# A nanobody against the helical face of a DUF3848 protein

A methionine stood out at this site on the DUF3848 domain-containing protein from Lachnospiraceae, with side chains from the nanobody's CDR1 and CDR2 gathered around it. Nearby, CDR3 lay across a helical surface of small, hydrophobic and acidic residues.

Target sequence: MEEKNPMEEKIKELYESISFLGFNATYSRNNTYVENCRELVPKIQEFAQWFLTNITGLEEGIYQNLADILRDCETALREHDNVLMMDALEQGIAGYLEMFLSEEYFREKEKVYVGKAKEQES

Starting nanobody: QVQLVESGGGSAQPGGSLRLSCAVSGSDSPILMMGWFRQAPGKQRELVARIKTIIGEINYADSVKGRFTISRDNGWNTVYLQSNSLKPEDSAVYYCNVRLLYSPGDGDNQYWGQGTQVTVSS

All structures and binding effects described here were predicted by computation, and none was measured experimentally. Numbering runs sequentially along each chain. Each trial made replacements in the reference, the best design up to that point, and was compared with it.

## CDR3 near target Asp87, CDR2 near target Met99

The first trial changed glycine 107 to histidine, and predicted affinity was higher. The glycine had offered only a backbone hydrogen bond to target Gln91. Histidine kept that bond while packing against and hydrogen bonding to target Asp87, so the gain probably came from reaching this acid. The variant became the reference.

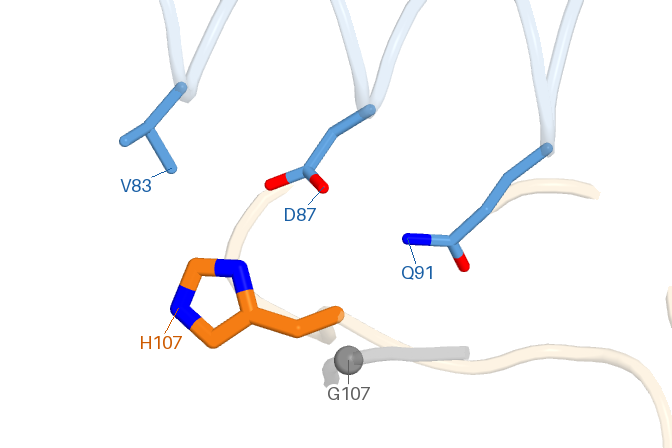
Glycine 107 to histidine, with the old residue in gray, the new in orange, and target Val83, Asp87 and Gln91 in blue. The close-ups each come from a single predicted structure, whose polar contacts are dashed; the discussion ignores those that don't recur across predictions.

Changing isoleucine 54 to leucine in CDR2 left predicted affinity about the same. Leucine still rested on target Ile62 and Met99 but let go of Leu58, and binder His107 lost its backbone bond to target Gln91. Either isomer apparently suited this hydrophobic patch, and the reference kept isoleucine.

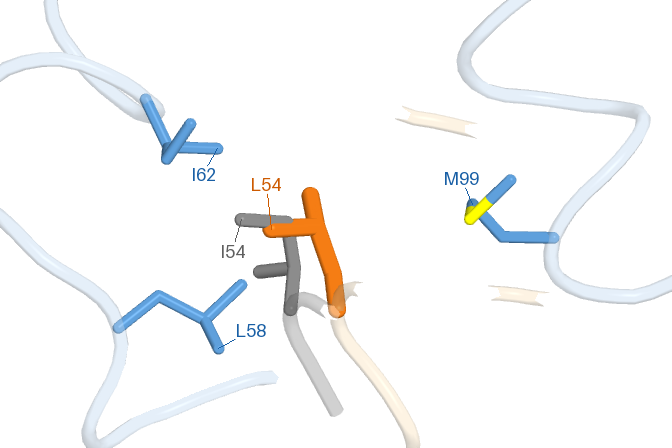
Isoleucine 54 to leucine beside target Leu58, Ile62 and Met99.

Isoleucine 54 to leucine together with leucine 101 to tyrosine gave lower predicted affinity. In CDR3, the old leucine had touched target Ile62, Asn65 and Tyr96; the tyrosine traded Tyr96 for Gly61. Binder Leu54 now reached only target Ile62. Since Leu54 alone had been neutral, the larger ring, or its pairing with Leu54, was the likely burden.

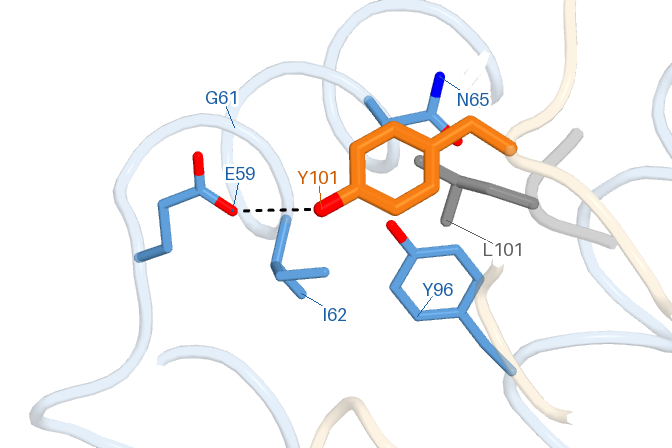
Leucine 101 to tyrosine among target Gly61, Ile62, Asn65 and Tyr96.

## The surface between target Asn65 and Glu98

With isoleucine 55 to arginine and tyrosine 102 to leucine, predicted affinity was far lower. Binder Ile55 had leaned on target Met99, while Tyr102 in CDR3 had lain against target Ile69, Asp87, Ala88, Gln91 and Gly92 and hydrogen bonded to Asp72. The variant could not be placed reliably, so its contacts offered no explanation.

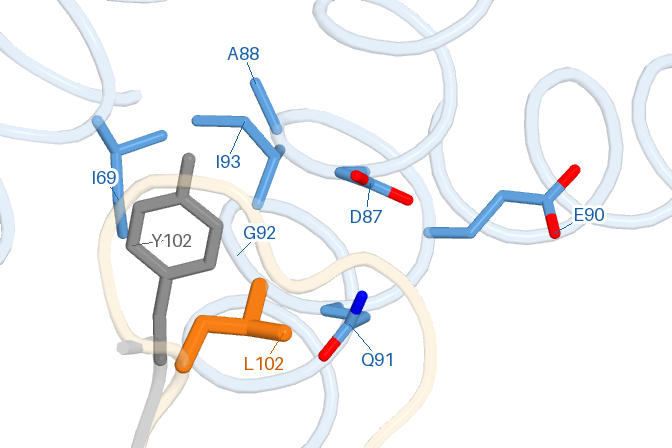
Tyrosine 102 to leucine, laid onto the earlier design's pose, near target Ile69, Asp87, Ala88 and Gly92.

Tyrosine 102 to arginine, made alone, also left predicted affinity far lower. Arginine retained the backbone bond to target Asn65 and much of the packing, and it formed salt bridges with Asp72 and Asp87. Elsewhere, binder Arg99 and His107 each lost some contact. Pairing charges seemingly could not make up for a flat ring lying over the small target residues Ala88 and Gly92.

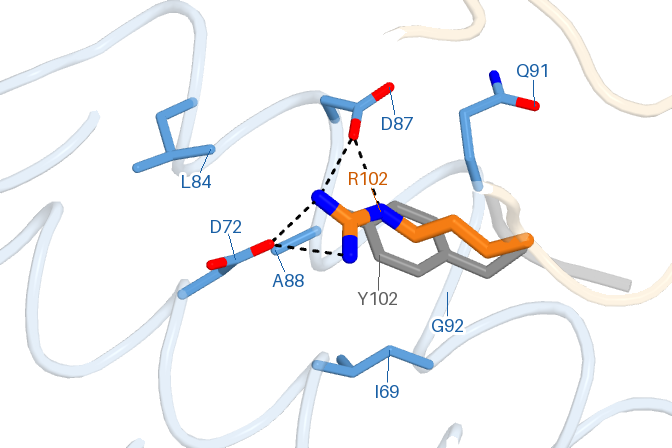
Tyrosine 102 to arginine with target Asp72, Asp87, Ala88 and Gly92.

Changing arginine 99 to lysine in CDR3 made predicted affinity much lower. Arginine had hydrogen bonded to the backbone of target Glu90 and Gln91, packed against Gly95 and Glu98, and formed a salt bridge with Glu98. Lysine preserved only the salt bridge. That suggested the broad guanidinium group, able to donate hydrogen bonds in several directions, mattered beyond its charge.

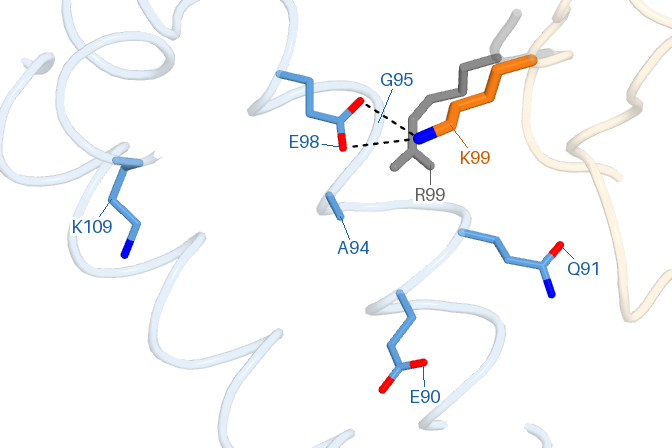
Arginine 99 to lysine facing target Glu90, Gln91, Gly95 and Glu98.

The next trial combined lysine 52 to asparagine, histidine 107 to asparagine and asparagine 109 to arginine, and predicted affinity came out far lower. Lys52 in CDR2 had bonded to the backbone of target Met99 and Leu101, whereas the shorter asparagine only grazed Met99. Binder Asn107 gave up target Asp87. The nanobody shifted, and new salt bridges, from its Arg109 to target Glu98 and its Arg50 to target Glu103, did not compensate. No single replacement could be blamed.

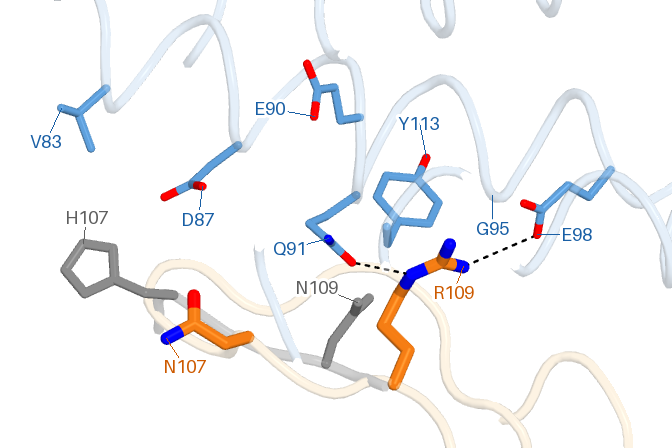
Asparagine 109 to arginine and histidine 107 to asparagine near target Asp87, Gln91 and Glu98.

Tyrosine 102 to arginine returned alongside proline 104 to serine and aspartate 108 to glutamate, with much lower predicted affinity. The arginine again bridged target Asp72 and Asp87. Binder Pro104 and Asp108 had merely brushed the target, and their successors found no lasting contact, so they apparently did little to offset the loss of tyrosine.

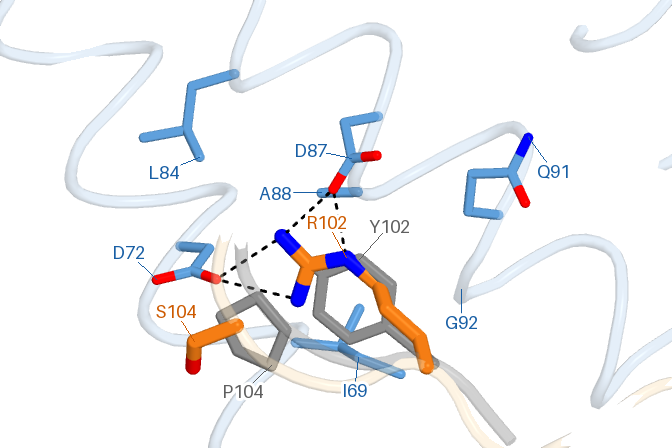
Tyrosine 102 to arginine and proline 104 to serine beside target Asp72, Asp87 and Gln91.

Leucine 101 to isoleucine left predicted affinity essentially unchanged. Isoleucine kept contact with target Asn65 but not Ile62 or Tyr96, implying that hydrophobic packing from this position contributed little. The reference stayed as it was.

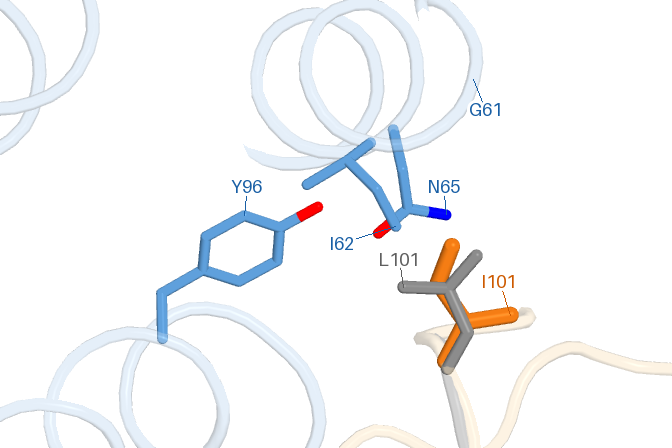
Leucine 101 to isoleucine beside target Ile62, Asn65 and Tyr96.

After leucine 32 to phenylalanine, asparagine 59 to glutamine and tyrosine 102 to histidine, predicted affinity was far lower. In a shifted pose, Phe32 in CDR1 reached target Met99 as well as Gly95, and Gln59 in CDR2 settled against target Glu103. Binder His102, however, lost target Ile69, Ala88 and the bond to Asp72. The smaller ring may have fallen short, though it was not tested alone.

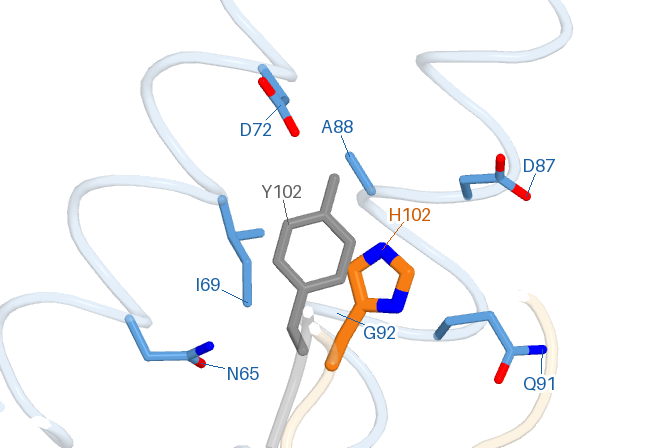
Tyrosine 102 to histidine near target Ile69, Asp72 and Ala88.

Glutamate 57 to tyrosine with tyrosine 102 to phenylalanine gave much lower predicted affinity. Glu57 in CDR2 had only skimmed target Met99. Phenylalanine lacks the hydroxyl that had bonded to target Asp72, a plausible cost, but with a second replacement and no dependable pose the cause remained open.

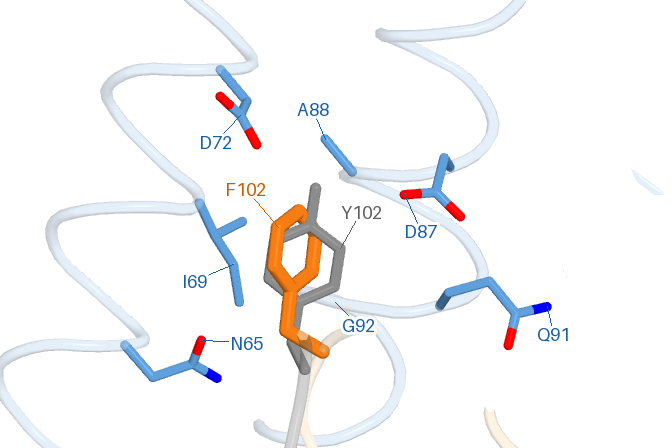
Tyrosine 102 to phenylalanine with target Ile69, Asp72 and Asp87.

## The target's C-terminal tail and the patch around its Ile62

When leucine 101 to glutamate was paired with aspartate 108 to tyrosine, predicted affinity was higher. Binder Glu101 left target Ile62, stayed against Asn65 and hydrogen bonded to Tyr96. Where the aspartate had hardly met the target, Tyr108 laid its broad ring against Lys116, Ala117 and Lys118 of the tail. The pose shifted, and binder Gln110 engaged target Val114, Ala117 and Lys118. This added surface may explain the gain, although neither replacement was isolated. Both entered the reference.

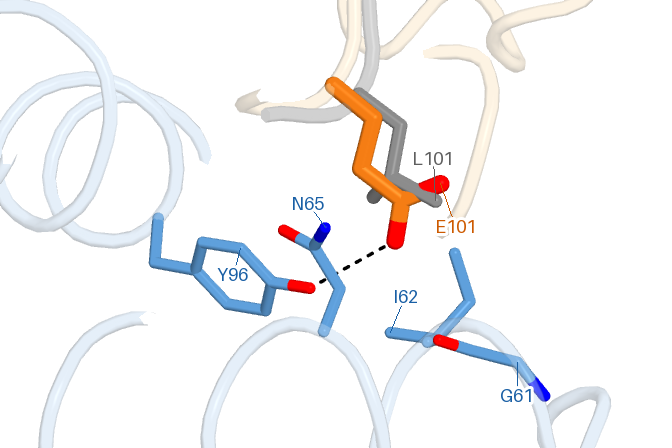
Leucine 101 to glutamate near target Ile62, Asn65 and Tyr96.

Leucine 32 to serine, asparagine 59 to arginine and arginine 99 to phenylalanine together made predicted affinity far lower. Binder Leu32 had rested on target Gly95, and binder Asn59 on target Glu103. No trustworthy pose emerged to show the cause, but phenylalanine could supply neither Arg99's salt bridge to target Glu98 nor its bond to the Glu90 backbone.

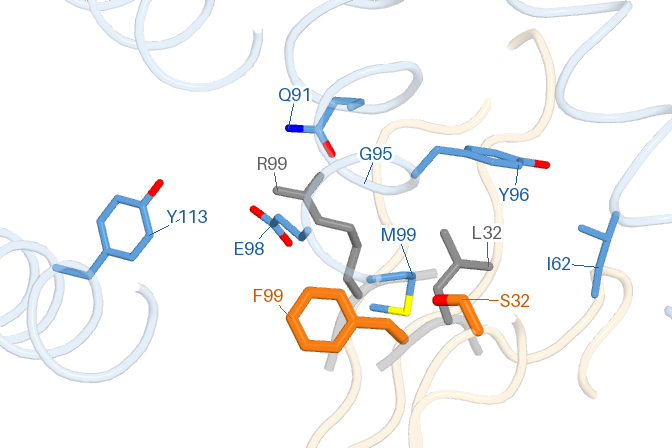
Arginine 99 to phenylalanine and leucine 32 to serine near target Gly95, Glu98 and Met99.

With proline 30 to phenylalanine, asparagine 109 to serine and glutamine 110 to asparagine, predicted affinity was higher. The CDR1 proline had made no persistent contact, whereas phenylalanine reached target Glu59 and Ile62. Binder Ser109 kept the existing bonds to target Gln91 and added one to its side chain. Binder Asn110 released target Val114 but held Ala117 and Lys118. Meanwhile, binder Leu32, Ile54 and Ile55 gained target Tyr96, Phe51 and Phe100, respectively. Fuller hydrophobic packing plausibly outweighed some losses elsewhere, though the credit could not be divided. All three replacements were carried forward.

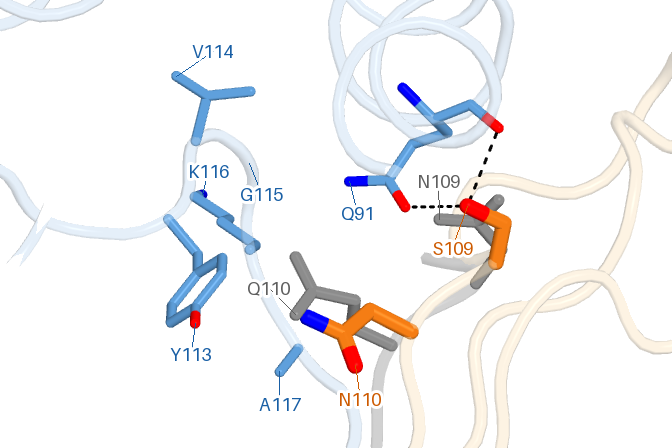
Glutamine 110 to asparagine and asparagine 109 to serine beside target Gln91, Val114 and Ala117.

Lysine 52 to leucine plus arginine 99 to histidine left predicted affinity much lower. Both original side chains had bonded to target backbone, the lysine at Met99 and Leu101, the arginine at Glu90 and Val114. Leucine's side chain cannot donate such bonds, and histidine is shorter than arginine and mostly neutral. Those losses were a likely cause, but the variant's placement was too uncertain to confirm it.

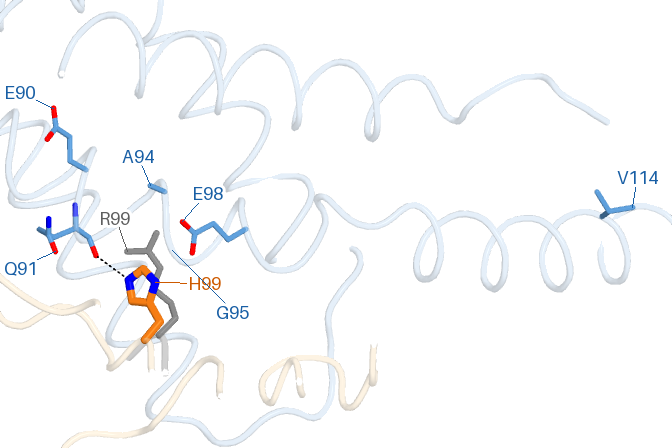
Arginine 99 to histidine facing target Glu90, Glu98 and Val114.

Isoleucine 54 to leucine, tried on the current reference, again made little difference to predicted affinity. Leucine kept target Phe51, Ile62 and Met99 and added Leu58 and Tyr96, yet the extra contacts brought no evident benefit. Isoleucine stayed.

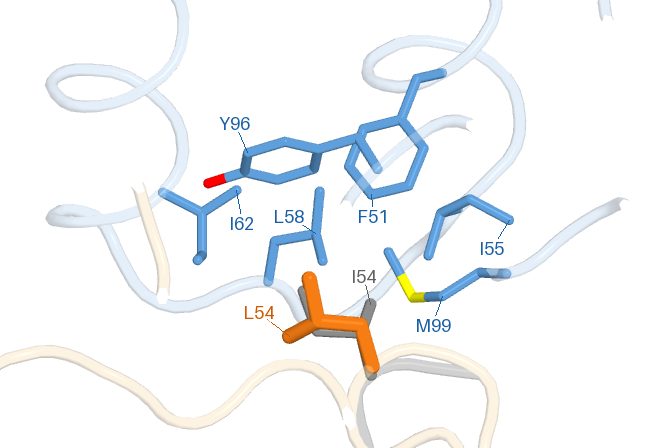
Isoleucine 54 to leucine among target Phe51, Leu58, Ile62, Tyr96 and Met99.

## The whole interface

The best design came from the fourteenth trial and carried Phe30, Glu101, His107, Tyr108, Ser109 and Asn110. Its predicted affinity was far higher than the starting nanobody's, and its interface was modelled with confidence.

Final nanobody: QVQLVESGGGSAQPGGSLRLSCAVSGSDSFILMMGWFRQAPGKQRELVARIKTIIGEINYADSVKGRFTISRDNGWNTVYLQSNSLKPEDSAVYYCNVRLEYSPGDHYSNYWGQGTQVTVSS

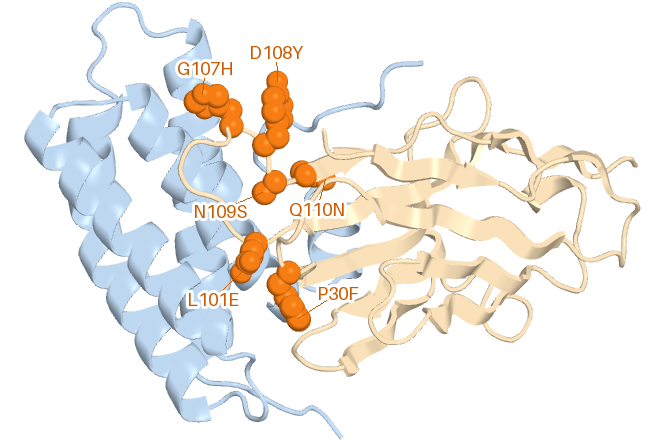
The final complex, with the target in pale blue, the nanobody in pale orange, and side chains that differ from the start as orange spheres.

The predictions favored a binder anchored in CDR3 by tyrosine at 102, lying over target Ala88 and Gly92 and bonding to Asp72, and by arginine at 99, engaging both target Glu98 and nearby backbone. Histidine at 107 helped, apparently through target Asp87. Lysine at 52 seemed worth keeping, though it was never replaced alone.

Around that core, the favored designs placed aromatic rings at binder positions 30 and 108, against target Ile62 and the tail, and small polar residues at 109 and 110, all introduced in combinations. Binder position 54 accepted isoleucine or leucine, and 101 accepted either of those or, alongside Tyr108, glutamate; tyrosine there looked unfavorable. Above all, the predictions argued against giving up binder Tyr102 or Arg99, even for side chains that still formed salt bridges with this target's acids.